Client: The target is a CULT domain-containing protein from Oceanidesulfovibrio: MTFDDQPCAHLRQLLEDADTPTAPPLDDVDYEDETETSDSGGNILRCRSCGHAITKASFRTQKGGRHCHVFCNPSGIVFEIGIFSAAPGAALTGQPSSEFTWFPEHSWRIAVCGSCLVHLGWIWSGPAGMFYGLVLNMLVEDS

The starting minibinder is: MKVLDTLRFPGVKIIPTGEGQMIIEYEDGSPPKIVPLKKPARMVLENNELKIYVEDEEDRKIIHRQLIKLFGPQ

This is the structural model for those sequences.
């Protein structure tokens, strides 16, 4: 699996030092504020497990000035997520919760593949709106 | 509308059964966790929502807490 458009691979070194996951800085960056070079749709990103279309490259966006965010949970597992403004192929489940939130002032719901139901990430909702954080190694971008 | 009997997540599989239990299976080979429920639960996929229908209020709280524990971002 490769994410050539995604600069996340260099962050795997954080695993050995991440005893205490740190929430990212509070950030109200509007998830709908796409960069100037949004392509007309771009490549489709599909569920790695079943191939279902989840989102597209044109929906990539930023939170806190970054598309890619890395978090390490207390068990030492590293999540590399990308921020997306929409994920039409994802389904949401569970009630909203603020427990363990990585983004202050945001609640989250579980996002799964809309076809095979594999866990893909979360939707976060806060004062400025919502965004998806999708686990990048669970997606495959069409070339 | 799609009616589903099994909830699957990376690293964890949750199987609500018609027998009044939720089974949490782990992909790493850990022993399954059986969570007793008072009544059966169902899952329905509709309009980009995976709805989990739970008749008993205590069961609903148990399922909610398990989902947070298993799939919360920390």
């Amino acid at each position: 699996m490769t994410f050539d458009d995604q600069p996340c691979a260099h962050l795997r070194q954080l695993l050995e030092d991440a005893d205490t996951p740190t929430a990212p800085p509070l950030d109200d960056v509007d998830y709908e504020d796409e960069t100037e070079t949004s392509d007309s749709g771009g490549n489709i990103l599909r569920c790695r497990s079943c191939g279902h279309a989840i989102t597209k490259a044109s929906f990539r966006t930023q939170k806190g000035g970054r598309h890619c965010h890395v978090f390490c949970n207390p068990s030492g597992i590293v999540f590399e997520i990308g921020i997306f403004s929409a994920a039409p192929g994802a389904a949401l489940t569970g009630q909203p919760s603020s427990e363990f939130t990585w983004f202050p002032e945001h609640s989250w719901r579980i996002a799964v593949c809309g076809s095979c139901l594999v866990h893909l990430g979360w939707i976060w909702s806060g004062p400025a709106g919502m965004f998806y954080g999708l686990v990048l190694n669970m997606l495959v971008e069409d070339s | 509308m799609k009616v589903l009997d099994t909830l699957r997540f990376p690293g964890v599989k949750i199987i609500p059964t018609g027998e009044g239990q939720m089974i949490i299976e782990y992909e790493d080979g850990s022993p399954p966790k059986i969570v007793p429920l008072k009544k059966p639960a169902r899952m329905v996929l509709e309009n980009n929502e995976l709805k989990i229908y739970v008749e008993d209020e205590e069961d609903r709280k148990i399922i909610h807490r398990q989902l947070i524990k298993l799939f919360g971002p920390q």

Where do they meet?

Consultant: The binder's L50 hydrogen-bonds through its backbone to the target strand carrying L92 and T93, while its E49 forms a salt bridge with target R109. Binder I68, F71 and P73 cover an aromatic patch that includes target F100, W102, W108, W122 and W124. All structures and outcomes here are unverified computational predictions.

Client: What do the mutations K2R, F9L, K39R and H64D do?

Consultant: They are expected to enhance affinity, and become the working design. In the first strand, L9 keeps phenylalanine's contact with target V112 but loses H119. R2 grazes target S115, D64 grazes Q95, and R39 makes no lasting contact. No single mutation can take the credit.

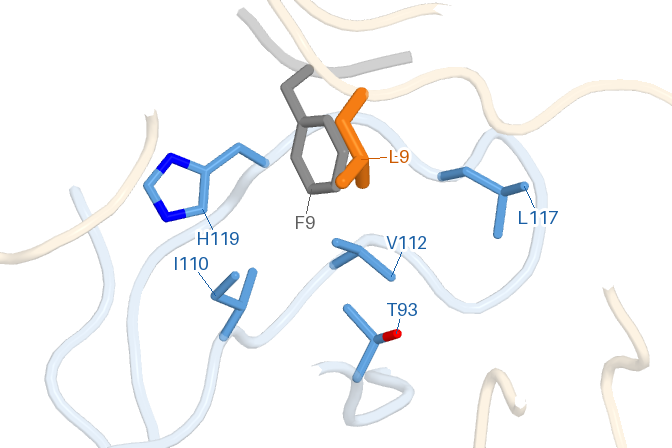
F9L near target V112 and H119, with the old side chain gray, the new one orange and target residues blue. Here and below, any dashes link polar atoms that lie close in one sampled model; the description keeps to bonds found in a majority of the models.

Client: And L50N, G72Q, P73A and Q74E?

Consultant: That step falls far behind in the prediction, with no reliable placement on the target. Strand residue L50 had rested against target T93 and L117, and P73, in the tail, against the aromatic patch. Polar asparagine and small alanine may both cover these surfaces poorly.

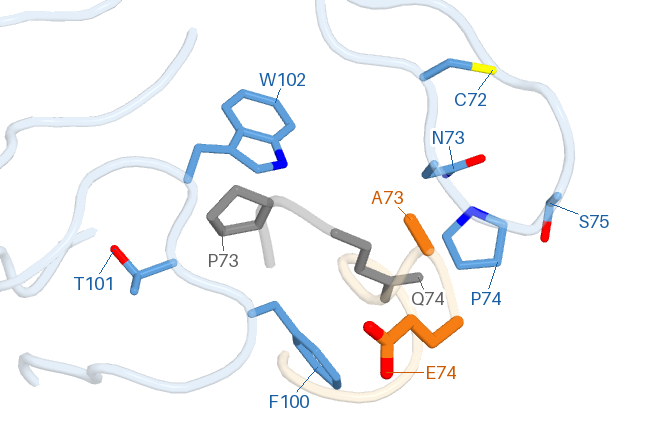
P73A and Q74E overlaid on the earlier pose, near target F100 and W102.

Client: What about R2V, E49K, L50E and F71Y?

Consultant: Predicted binding weakens sharply, and the pose is uncertain. K49 would face target R109 with a like charge, E50 puts charge beside L117, and Y71 adds a hydroxyl near I110 and H119. Any of these could contribute.

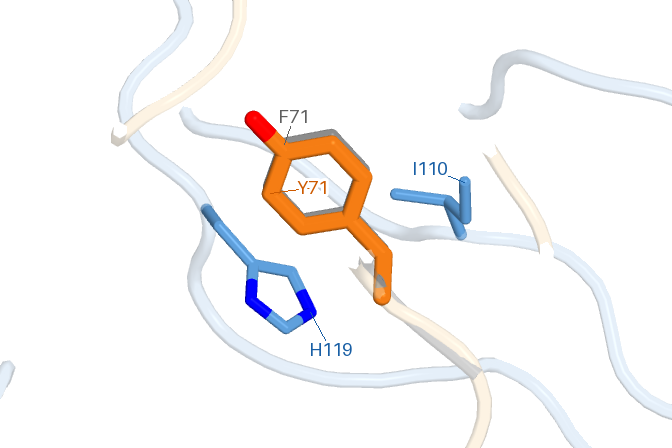
F71Y beside target I110 and H119.

Client: How do L7M and K13R fare?

Consultant: The prediction is essentially unchanged, so neither is kept. Neither strand position had a lasting contact; M7 now brushes target T93 and L117, while R13 still has no partner.

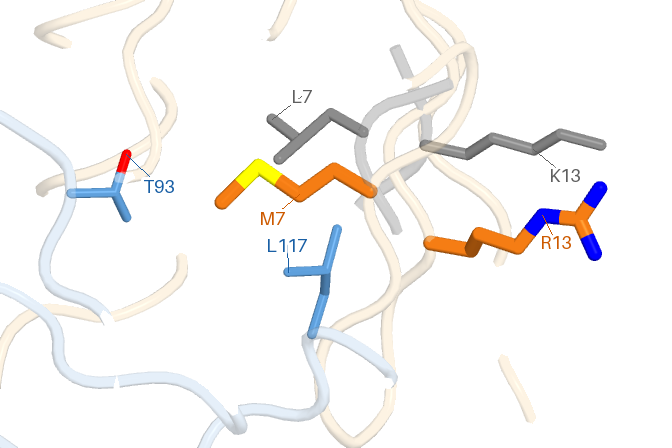
L7M and K13R, shown with target T93 and L117.

Client: And R2N, L50S, I68T and P73I?

Consultant: They are expected to reduce affinity greatly, leaving no dependable pose. Helix residue I68 had lain against target S97, E99, F100 and W108. Threonine there and serine at 50 offer less nonpolar surface, and isoleucine may fit the tryptophans less well than proline's compact ring.

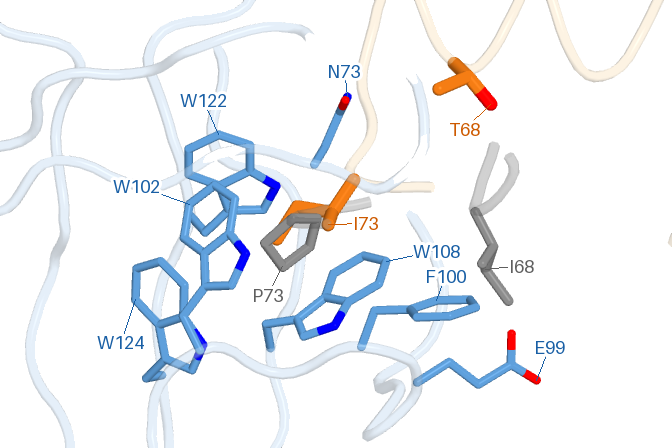
P73I and I68T near target F100, W102, W108 and W122.

Client: What happens with R8K, L9I, E49P and G72S?

Consultant: This variant comes out far behind, with its predicted placement in doubt. P49 removes the charge that paired with target R109 and could distort the binder's strand. S72 may restrict the tail near target W108 and W122. The conservative swaps at 8 and 9 cannot be judged separately.

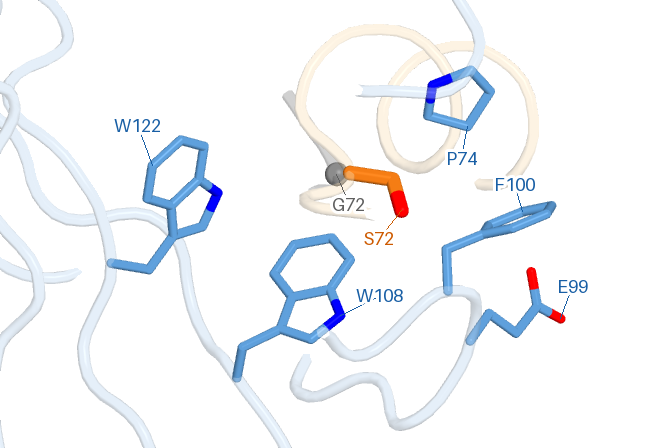
G72S with target F100, W108 and W122.

Client: What about I68K and Q74A?

Consultant: The pair is predicted to weaken binding greatly. K68 retains only target W108 among isoleucine's partners, and neighboring binder L67 loses target I110. A74 still touches F100, so poorer packing along the helix seems the likelier cause.

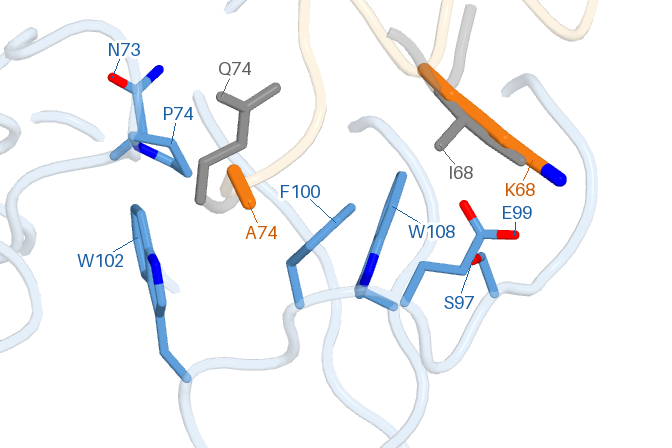
I68K and Q74A near target S97, E99, F100 and W108.

Client: And L4P, L7M, P16L and E27D?

Consultant: These come out ahead in the prediction and join the working design. The pose shifts, and M7 settles against target M138, a nonpolar pairing. Meanwhile, position 4 loses target L117, and binder N48 loses a hydrogen bond to target P88. L16 and D27 make no lasting contact. L7M gave no gain alongside K13R, so the combination may matter.

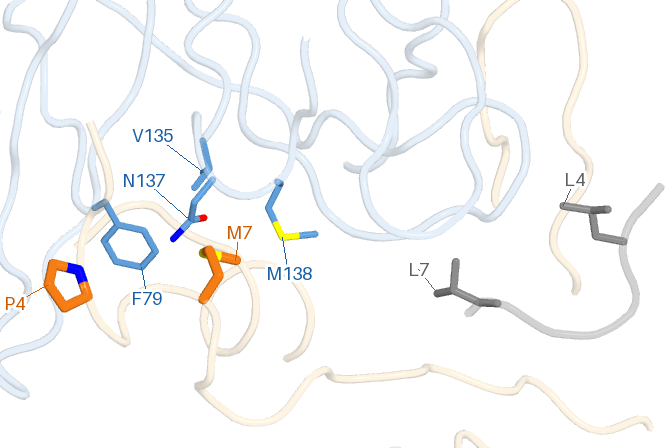
L7M and L4P near target F79 and M138, with the old binder overlaid on the new pose.

Client: How about R2K, M7P, D64Q and I68R?

Consultant: Expected affinity drops, so they are set aside. R68 trades isoleucine's broad packing for a salt bridge with target E99, and P7 loses M138. In the shifted pose, binder L9 and L45 reach target F79 and G114, apparently without making up the loss. As with lysine, a charged residue seems a poor substitute at 68.

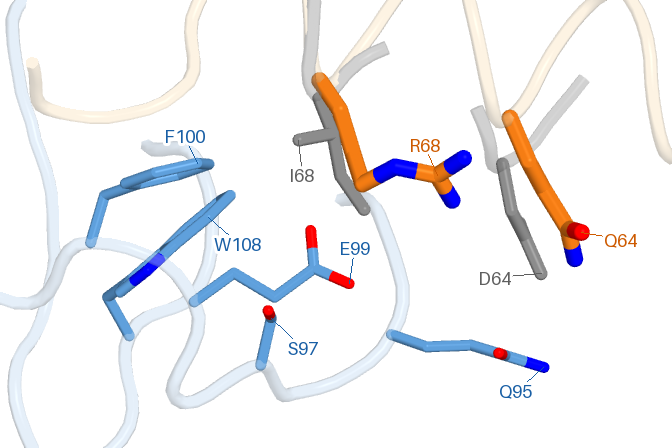
I68R and D64Q near target Q95, E99 and F100.

Client: What do L50K and R60A do?

Consultant: The prediction puts them far behind and yields no trustworthy pose. Helix residue R60 had only skimmed target Q95, so suspicion falls on placing a charge where leucine met T93 and L117.

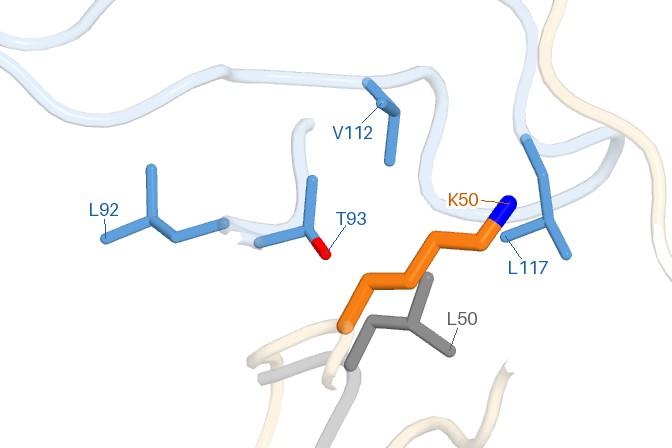
L50K with target L92, T93, V112 and L117.

Client: And T6E with M7L?

Consultant: Predicted affinity holds level, and the working design stays. These strand positions give up target V78, F79 and M138 for glancing contacts around L117. The pose shifts, letting binder R2 hydrogen-bond to target S115, P4 meet L117, and R8 pair backbones with H119. Gains and losses may cancel.

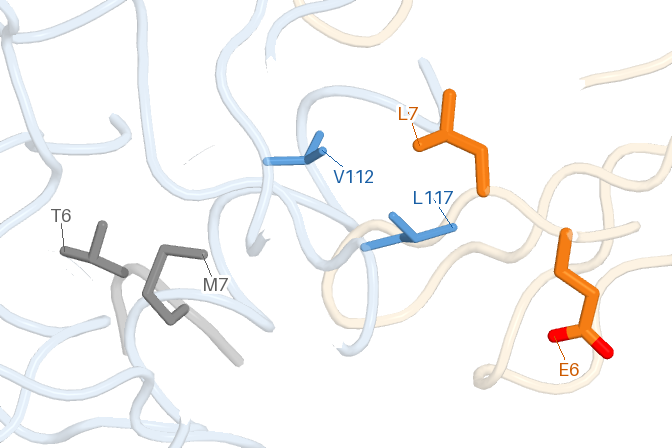
M7L and T6E near target V112 and L117, with the old binder overlaid on the new pose.

Client: What about M1Q, V3E, T6E and G18D?

Consultant: They come out about even in the prediction and are not kept. The pose moves, and none of the new residues has a lasting contact. Losing T6's hold on target V78 and F79 again seems tolerable.

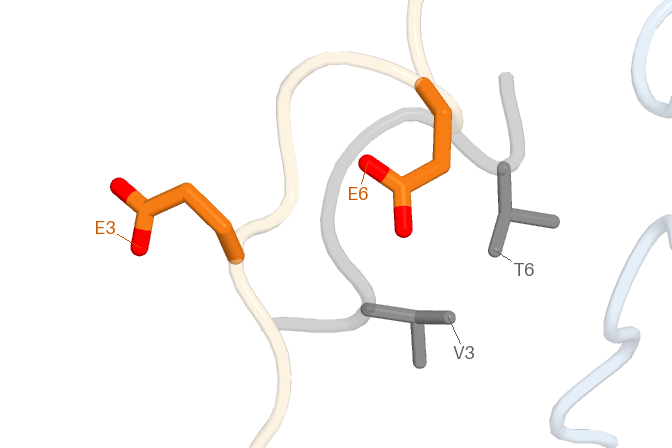
T6E and V3E, with the old binder overlaid on the new pose and no target residue near enough to draw.

Client: How do N48Y and L50V compare?

Consultant: They are predicted to weaken binding. Although the pose shifts, both positions keep their backbone hydrogen bonds to target L92. The shorter V50 still touches T93 but no longer reaches L117, which may explain the loss, though Y48 could contribute.

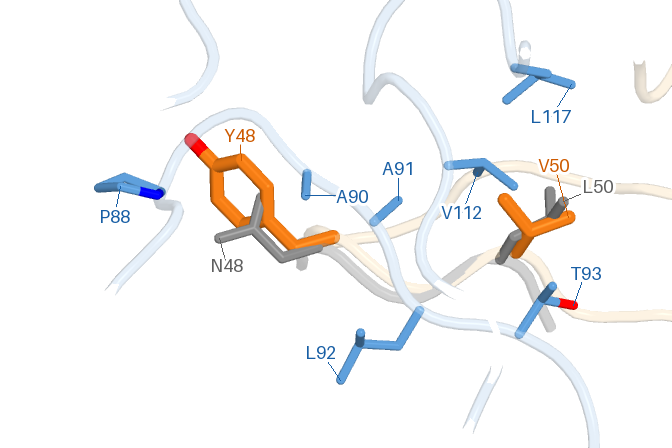
L50V and N48Y near target L92, T93 and L117.

Client: And L50T with Q74I?

Consultant: Expected affinity falls steeply, with no convincing pose. Threonine is shorter and more polar than leucine, so probably suits target L117 poorly. Q74 had touched target F100 and hydrogen-bonded through its backbone to W102, so its replacement may also matter.

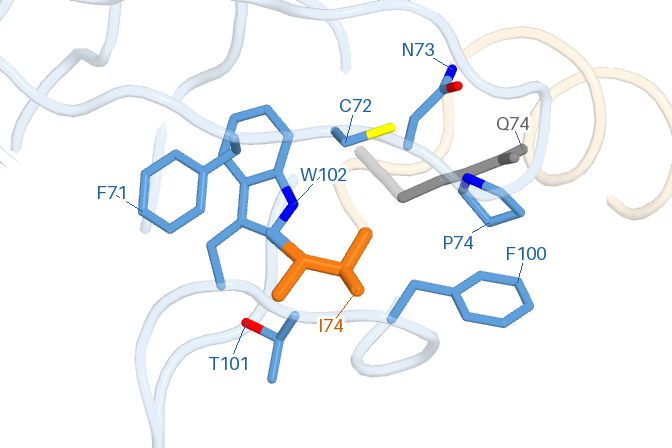
Q74I near target F100 and W102.

Client: What about D5N and V12A?

Consultant: They come out far ahead in the prediction and enter the working design. Neither position, in a loop and the second strand respectively, has a lasting target contact before or after. The pose shifts, with binder R2 hydrogen-bonding to the backbone of target G114 and S115, and P4 meeting L117. The effect looks indirect, and since similar contacts appeared with T6E and M7L without a gain, they do not fully explain it.

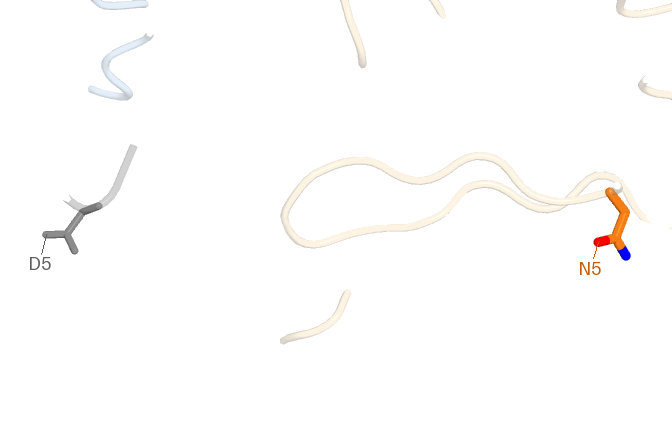
D5N, with the old binder overlaid on the new pose and no target residue near enough to draw.

Client: And R65H with L67R?

Consultant: These helix mutations are expected to reduce affinity. H65 loses arginine's salt bridge with target E99. R67 hydrogen-bonds to T93, where leucine had brushed G94 and I110, and binder I68 loses target S97. The new bond apparently does not compensate.

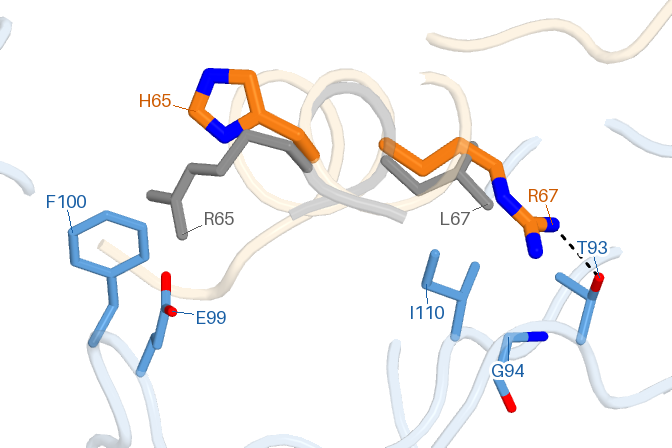
L67R and R65H near target T93, E99 and I110.

Client: Which design is best overall?

Consultant: The working design that gained D5N and V12A, which also carries K2R, L4P, L7M, F9L, P16L, E27D, K39R and H64D. It comes out far ahead of the start, with a confidently predicted interface: MRVPNTMRLPGAKIILTGEGQMIIEYDDGSPPKIVPLKRPARMVLENNELKIYVEDEEDRKIIDRQLIKLFGPQ

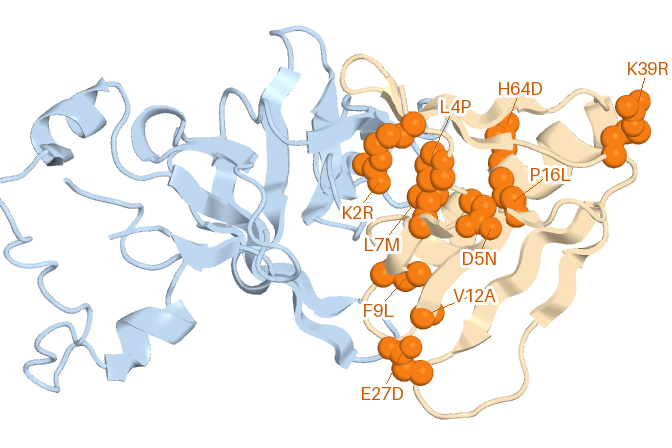
The final complex, with the target pale blue, the binder pale orange and side chains that differ from the start as orange spheres.

Client: So what does this target want from a binder?

Consultant: The predictions favor backbone pairing from binder positions 48 and 50 to target L92, with a leucine at 50 reaching L117. They favor nonpolar side chains on the aromatic patch and its rim: I68 against F100 and W108, F71 against I110 and H119, and P73 among the tryptophans. An acid at 49 complements target R109, and an arginine at 65 complements E99. Near the binder's N-terminus, R2, P4 and R8 hold the target loop from G114 to H119, while positions 6 and 7 are more forgiving.

The predictions argue against shorter, polar or charged residues at 50, positive charge at 68, and disturbing E49, R65 or P73. Since mutations always came in groups, these preferences are inferences, best supported at 50 and 68.